# Fitting a helical minibinder to a DUF4920 domain

How do you cover a protein surface where aromatic rings lie among charged side chains? Burying the rings is favorable, but taking water away from a charge is costly unless the binder supplies a partner for it. This site on a DUF4920 domain-containing protein from Sphingobacteriaceae poses that problem to a 66-residue minibinder.

Target sequence: MKKIILSLTFCLFTAFAFAQDATSFEGKSFGEGVKKGDVITTAEVDAKLGKDTKKNMKVTGVVTLVCQKKGCFMNLALPNGETMFVNFKDYAFFMPKDLAGKKVVVDGFAERKETSVEDLKHFAEDAKKSEAEIAKITKPKKEIVFEAKGVVILEN

Starting binder: DEEEEGDDERERRRRERKEIAKLIYYLQTRIRFLQSSGSSPEIERIIDVFDILIDLLLELRAELRQ

Backbone model:
Amino acid sequence: MKKIILSLTFCLFTAFAFAQDATSFEGKSFGEGVKKGDVITTAEVDAKLGKDTKKNMKVTGVVTLVCQKKGCFMNLALPNGETMFVNFKDYAFFMPKDLAGKKVVVDGFAERKETSVEDLKHFAEDAKKSEAEIAKITKPKKEIVFEAKGVVILEN
Amino acid sequence: DEEEEGDDERERRRRERKEIAKLIYYLQTRIRFLQSSGSSPEIERIIDVFDILIDLLLELRAELRQ
């Protein structure tokens, strides 16, 4: 009797674990979709990369901006008001332009990138920044970017 | 001789695809900075030009894939 009771309890716990592992990304899917596996938040990406320059992962976050022309990139919110740039593998798919404020899961890789001072100054000139603002650009910008092979928009 | 030219051409196409991907990334980065700087007709025109260039680069990259 104790062995039967323990087996029934184990099956119930196993069923719970399978239900959690089968977490559905029931939202609208793009590209290759999002494969099953552990999903981290944008706040955890830096720690997940550790000393690596590039690493595969699945990331959930809130969209702060989508490219208004083709939806060919987007930004996800980071904890301190920063953003993570997301582009799409081979540009095989694009995001709806009205995605800002919605939560997504991206499947692909994160990569540490550096933008040179020279490029940052050119970008600031493109954006019509003042000479005083441009002169303040003295250090390269280090950031984490993401290339997604698949995206799911979370409905709920 | 033609066999060697085929292998050399494939390697050149691979290098060219890599350079095109760098240009696309650079143009996307410029668009990203422009959009974070606000909206104006001048900024929108610059973004439109970069989008056209990205479209052309994507077509060129696709032609080099095979």

All structures and binding outcomes here are computed predictions, and none has been measured.

The binder's first helix faces target F73, F85 and F123, while its second passes target K69, K70 and Y91. Residues numbered above 66 always belong to the target; lower numbers belong to the binder unless stated otherwise. Each step edits the best design so far, and its edits carry forward only if predicted binding improves.

## Step 1: R32Q+D48E

Where does R32Q+D48E stand relative to the starting design in predicted binding?

Result: About level, so the starting design stays.

Q32 gives up arginine's salt bridge to target E143 and its packing on F73, but escapes the like charge of K141 and hydrogen-bonds to N75. E48 loses the salt bridge to K69. Gains and losses may roughly cancel.

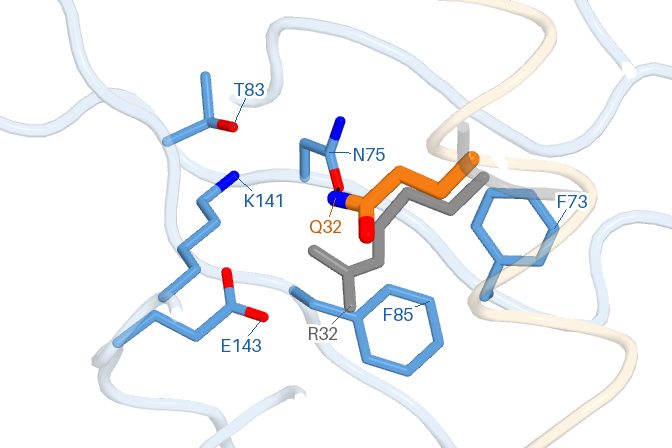
R32Q near target F73, N75, F85 and E143, with the old side chain gray, the new one orange and target residues blue. These views use one predicted model apiece and draw its polar contacts as dashes; the discussion ignores those that don't recur across predictions.

## Step 2: E44D

How is the E44D variant expected to bind compared with the best design so far?

Result: About as tightly, and the edit is dropped.

Neither acid at this second-helix position keeps a steady contact with the target, which probably explains why shortening it matters little.

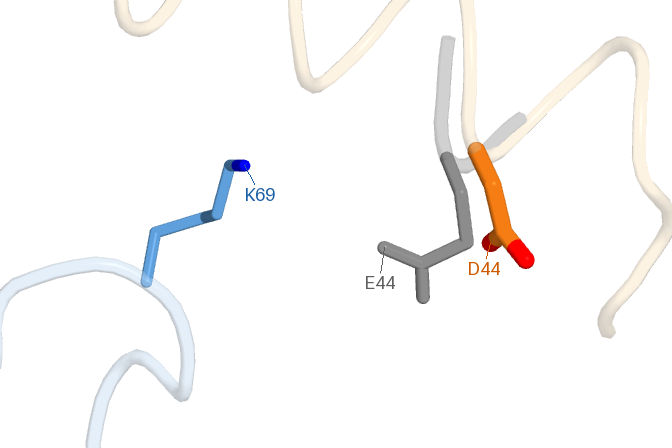
E44D, shown with target K69.

## Step 3: T29I

Is the T29I variant predicted to bind more tightly than the best design so far?

Result: Yes, far more tightly. T29I carries forward.

In the first helix, threonine rests against target F123, whereas isoleucine reaches both F123 and F85. Replacing a hydroxyl with a larger hydrocarbon group plausibly fills the space between these rings without burying a polar atom. Nearby, binder Q28 switches its hydrogen bond from Y91 to N87, and F33 shifts from L120 onto A124 and A127.

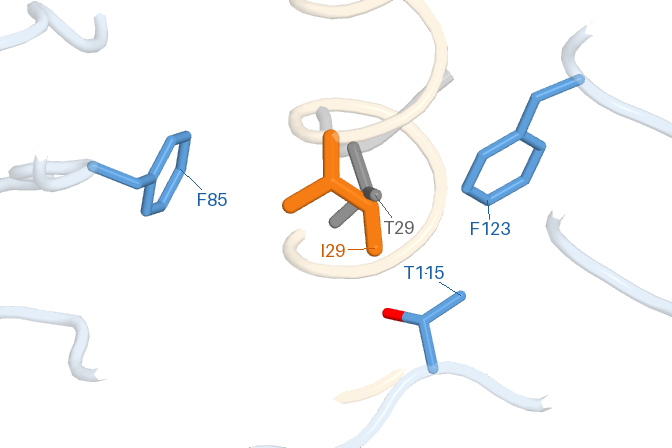
T29I among target F85, T115 and F123.

## Step 4: F33R+L58E

Is F33R+L58E predicted to enhance affinity, reduce it or be neutral?

Result: Affinity-reducing in the model, so neither edit stays.

F33 lies along a target helix, touching F123, A124 and A127; arginine keeps only F123. E58 still leans on Y91 as leucine does, but binder R61 loses its salt bridge to D90. Putting charges on nonpolar surfaces is a likely cost of either edit.

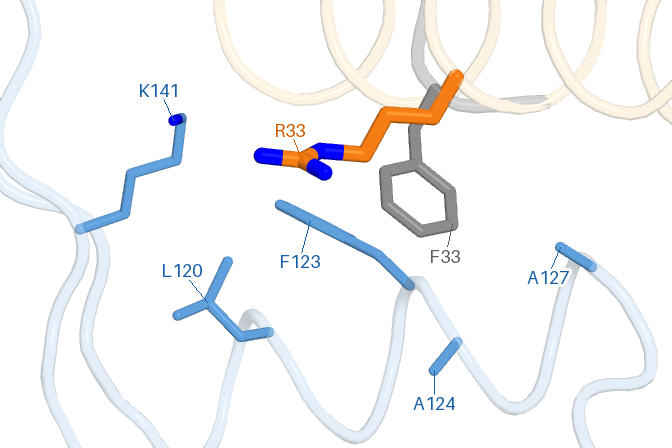
F33R beside target L120, F123, A124 and A127.

## Step 5: S36E+I46L

Where does S36E+I46L stand against the best design so far?

Result: Ahead in predicted binding. Both edits carry forward.

S36 has no steady partner, while the longer glutamate reaches from the first helix to hydrogen-bond with target N75. L46 touches D126 just as isoleucine does, and binder Q28 regains its bond to Y91. The added hydrogen bonds may explain the gain, although neither edit is tested alone.

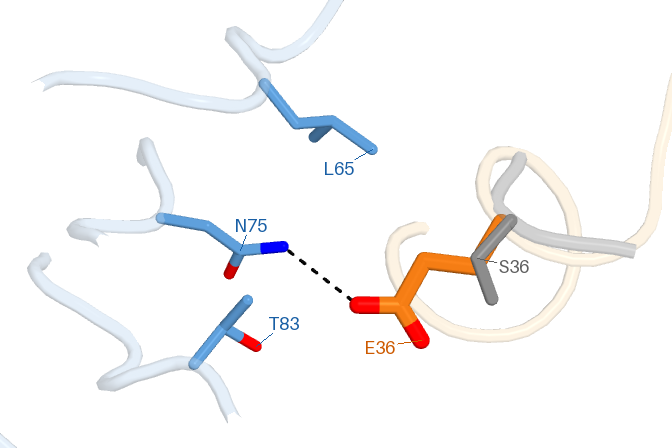
S36E with target L65, N75 and T83.

## Step 6: A21S+E59A+R61Y

How does the A21S+E59A+R61Y variant bind compared with the best design so far?

Result: It is predicted to bind more tightly. All three edits carry forward.

Unlike alanine, S21 hydrogen-bonds to target Y91, while binder Q28 lets go of that residue. Y61 replaces arginine's salt bridge to D90 with a hydrogen bond and packs against D90 and Y91. Position 59 makes no steady contact either way. A closer fit around this target loop seems likely, with credit belonging to the set.

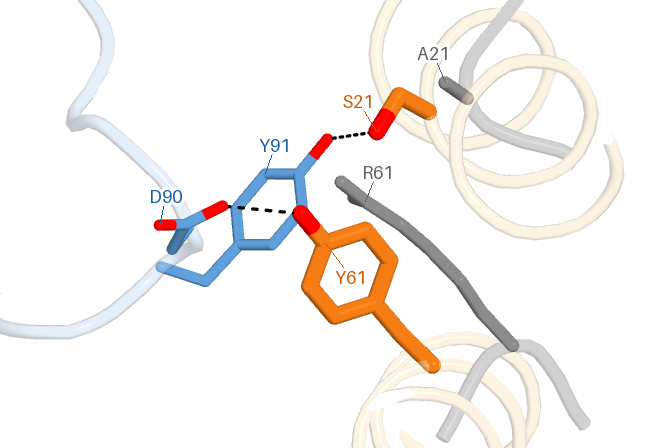
R61Y and A21S around target D90 and Y91.

## Step 7: S37F+D55W

Does the S37F+D55W variant bind more tightly than the best design so far?

Result: No; predicted binding is far weaker.

F37 presses against target A127 and K129, which serine only grazes. W55 touches K70 but cannot form aspartate's salt bridge to it. The lost charge pairing, the bulk of the new rings, or both may outweigh the added packing.

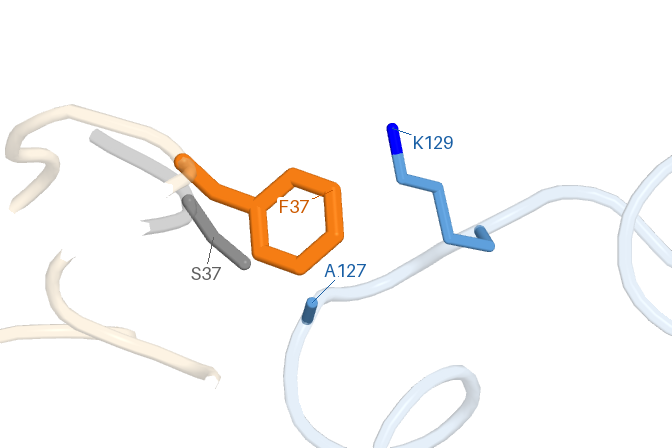
S37F next to target A127 and K129.

## Step 8: L34E+I47M+D51L

How would you classify L34E+I47M+D51L: affinity-enhancing, affinity-reducing or neutral?

Result: Predicted to be strongly affinity-reducing.

L34 sits against target D126 and A127, and glutamate loses both, perhaps repelled by D126. In the second helix, M47 loses isoleucine's contact with K69, while L51 still touches K69 but forfeits the salt bridge to K70. Both helices lose contacts, so no single edit can be blamed.

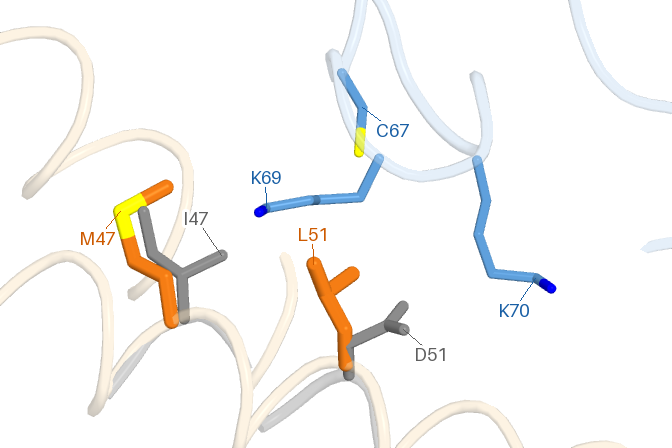
D51L and I47M near target C67, K69 and K70.

## Step 9: Y25R+R32V+F50W

Where does Y25R+R32V+F50W fall relative to the best design so far?

Result: Far behind in computed binding.

Y25 covers F85, K113 and V145 on the target's strands; arginine trades that for a salt bridge to E111. V32 keeps F73 but loses N75, F85 and the E143 salt bridge. W50 loses a faint contact with D126. Uncovering the strands probably costs more than the new charge pair returns.

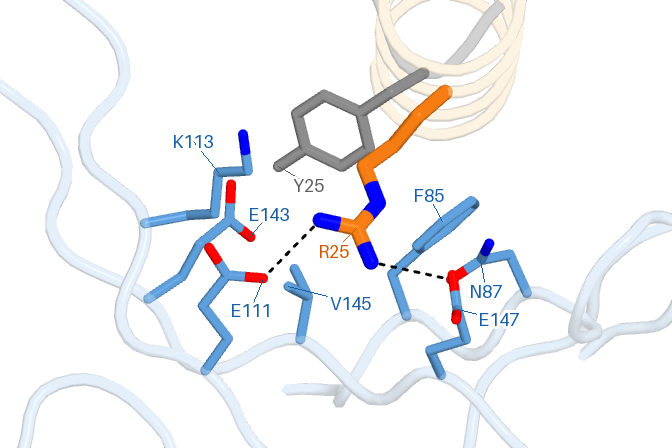
Y25R with target F85, E111, K113 and V145.

## Step 10: S37T

How does the S37T variant bind compared with the best design so far?

Result: About equally well in the prediction, so serine stays.

Threonine's extra methyl group turns a glancing contact with target A127 into packing, apparently too small a gain to matter.

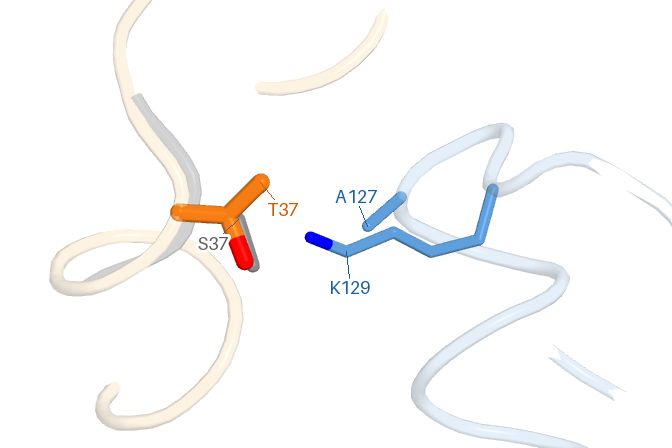
S37T beside target A127 and K129.

## Step 11: S21D+Y61F+R65A

Does S21D+Y61F+R65A give tighter binding than the best design so far?

Result: No, modelled binding is essentially unchanged, and the edits are dropped.

D21 preserves serine's hydrogen bond to target Y91. F61 loses the hydrogen bond to D90 but still lies against D90 and Y91, while A65 loses arginine's contact with D90. This suggests that the hydroxyl of Y61 is dispensable, though the edits could offset one another.

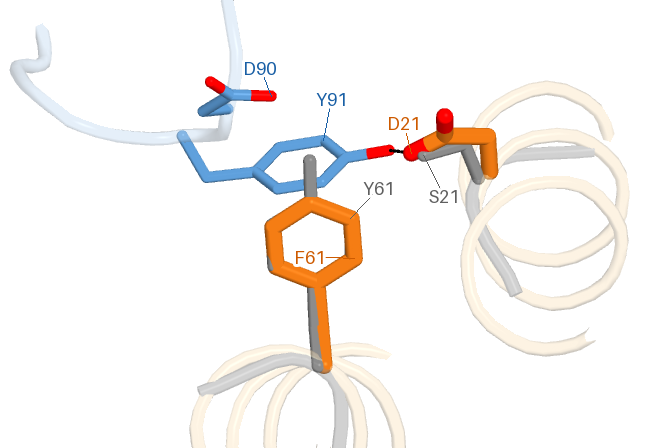
Y61F and S21D near target D90 and Y91.

## Step 12: L34E+D48P

Is L34E+D48P affinity-enhancing, affinity-reducing or neutral?

Result: Strongly affinity-reducing, by prediction.

E34 again loses leucine's hold on target D126 and A127. P48 removes the salt bridge to K69, and proline, lacking a backbone amide hydrogen, may also distort the second helix. Step 1 loses the same bridge with no net penalty, which points toward E34 or helix distortion as the cause.

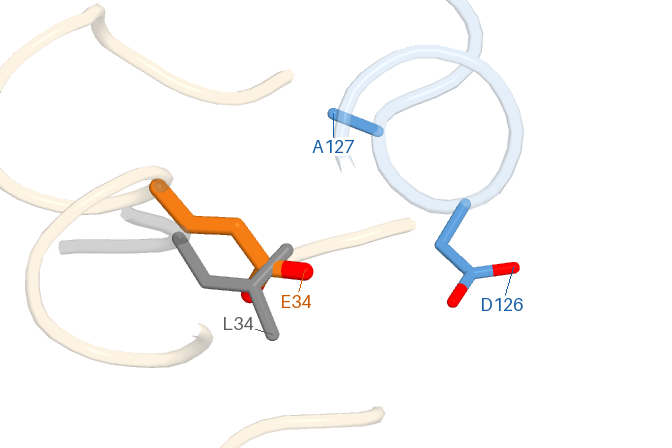
L34E with target D126 and A127.

## Step 13: I29E+E36D+R65K

Where does I29E+E36D+R65K stand relative to the best design so far?

Result: Far behind in predicted binding.

E29 hydrogen-bonds to target T115 but abandons isoleucine's packing on F85 and F123. The shorter D36 loses the bond to N75, and K65 leaves D90. Given step 3, placing a charge between the aromatic rings is the leading suspect.

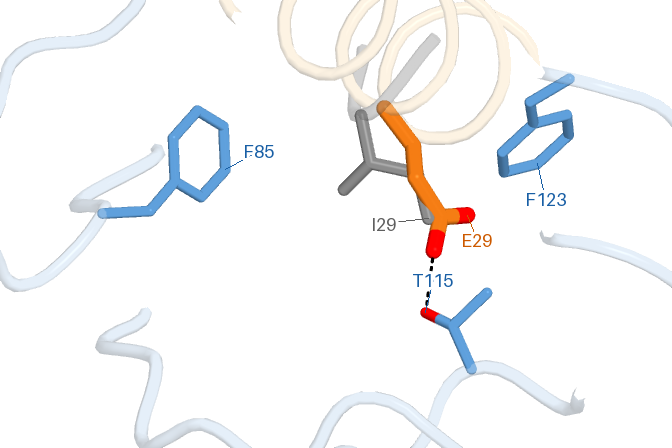
I29E among target F85, T115 and F123.

## Step 14: R32K+L34N

How does the R32K+L34N variant bind compared with the best design so far?

Result: It is expected to bind more weakly.

K32 still touches target F73 and F85, but loses N75 and the E143 salt bridge. N34 keeps A127 and loses D126. Lysine's charge may not substitute for arginine's reach and flat, branched tip, and asparagine offers less nonpolar surface than leucine.

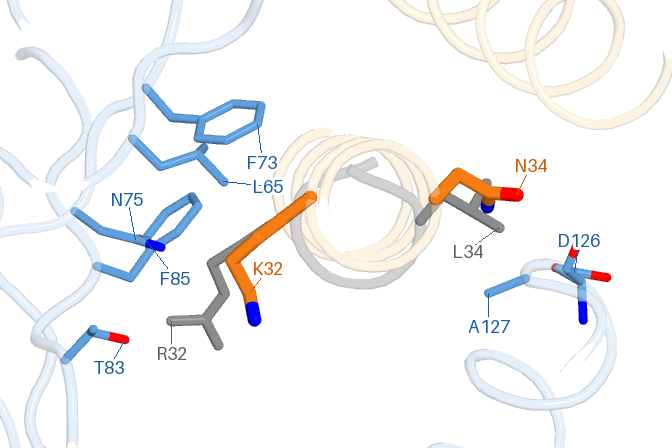
R32K and L34N with target F73, N75, F85, D126 and A127.

## Step 15: R30L+I31L+D51F

Does the R30L+I31L+D51F variant bind more tightly than the best design so far?

Result: No; computed binding is much weaker.

Packing largely survives: L30 stays on target F123, L31 on F73, and F51 on K69 while adding C67. However, the salt bridges from R30 to D126 and from D51 to K70 disappear. Depriving those target charges of partners plausibly drives the loss.

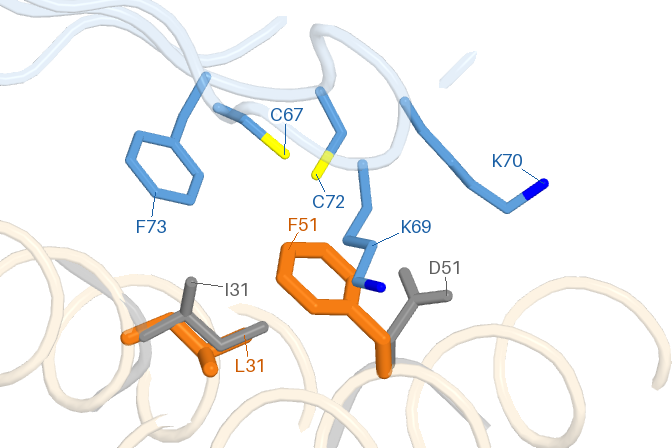
D51F and I31L near target C67, K69, K70 and F73.

## Step 16: I29M+R32V+L46H

Which describes I29M+R32V+L46H: affinity-enhancing, affinity-reducing or neutral?

Result: Affinity-reducing, by a large predicted margin.

M29 touches the same target rings as isoleucine. V32 retains F73 and F85 but loses N75 and the E143 salt bridge, and H46 only brushes D126, where leucine packs. Binder Q28 also loses its hydrogen bond to the C72 backbone. Several losses probably add up, since step 1 gives up the E143 bridge without a net cost.

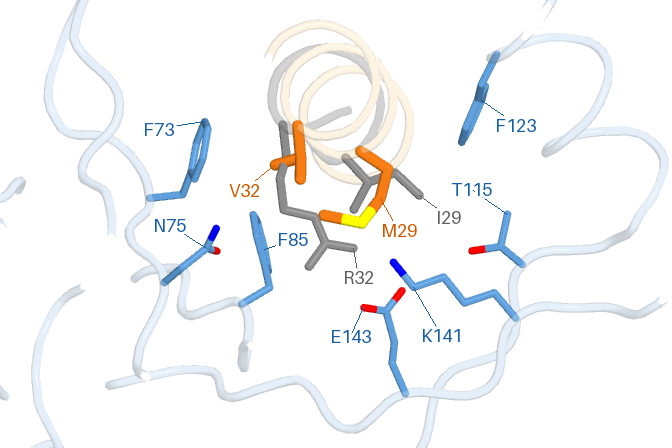
R32V and I29M with target F73, N75, F85, F123 and E143.

## Step 17: S37A

Where does S37A stand against the best design so far?

Result: About level in predicted binding, so serine stays.

Serine skims target A127 and K129, and alanine skims only A127. The serine hydroxyl appears to contribute little at this edge of the interface.

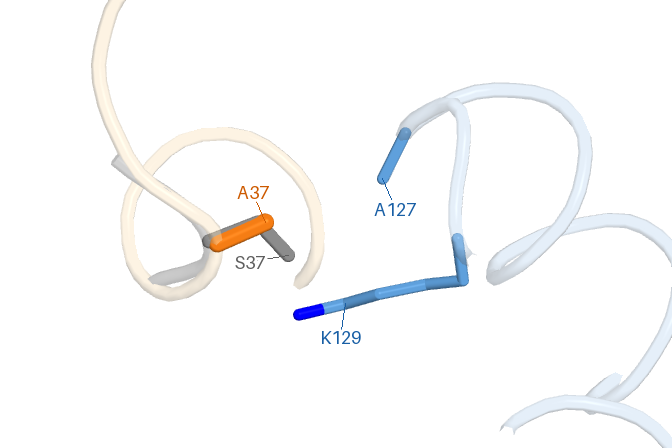
S37A next to target A127 and K129.

## Step 18: R30L+Y61L

How does the R30L+Y61L variant bind compared with the best design so far?

Result: Far more weakly, according to the prediction.

L30 again keeps target F123 but loses the D126 salt bridge. L61 loses tyrosine's contacts with D90 and Y91, and binder S21 no longer bonds to Y91. Since phenylalanine preserves the packing in step 11, position 61 seems to need a ring, although R30L may account for much of the drop.

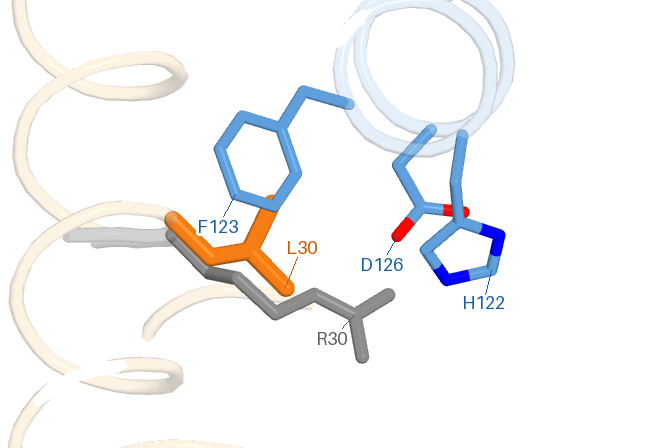
R30L beside target H122, F123 and D126.

## The resulting design

The best design overall carries A21S+T29I+S36E+I46L+E59A+R61Y. It is predicted to bind far more tightly than the start, and its interface is modelled with confidence.

Final binder: DEEEEGDDERERRRRERKEISKLIYYLQIRIRFLQESGSSPEIERLIDVFDILIDLLLALYAELRQ

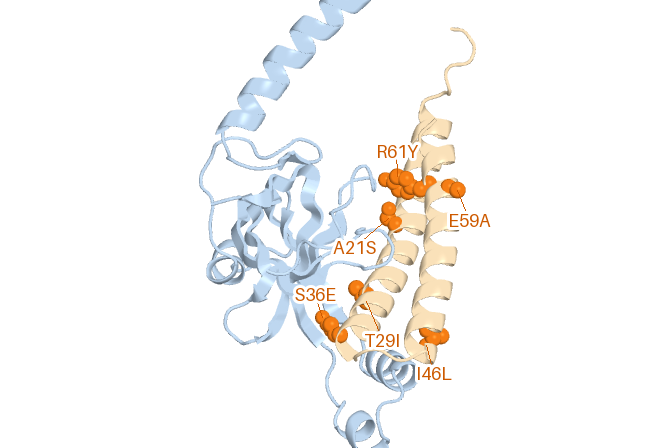
The final complex, with the target pale blue, the binder pale orange and side chains that differ from the start as orange spheres.

## What this target wants from a binder

The predictions favor a first helix that covers the target's aromatic rings with nonpolar side chains. The clearest evidence is for isoleucine at 29, spanning target F85 and F123, because that gain comes from a single edit. Binder Y25, I31, F33 and L34 extend the packing, while Q28 and Q35, never edited, hydrogen-bond to the target backbone.

Around this core, the predictions favor matched polar partners, though the evidence comes from combined edits. Binder R30 pairs with target D126, R32 with E143, E36 with N75, and D51 and D55 with K70. At the target's D90 and Y91 loop, they favor an aromatic ring at 61 together with a hydrogen-bonding side chain at 21.

Position 44 accepts either acid, and 37 accepts serine, threonine or alanine. The changes to avoid are those found in designs with weaker predicted binding: charges at 25, 29 or 33, polar residues at 34, valine at 32, proline within the second helix, and hydrophobic replacements for the salt bridges at 30, 51 and 55.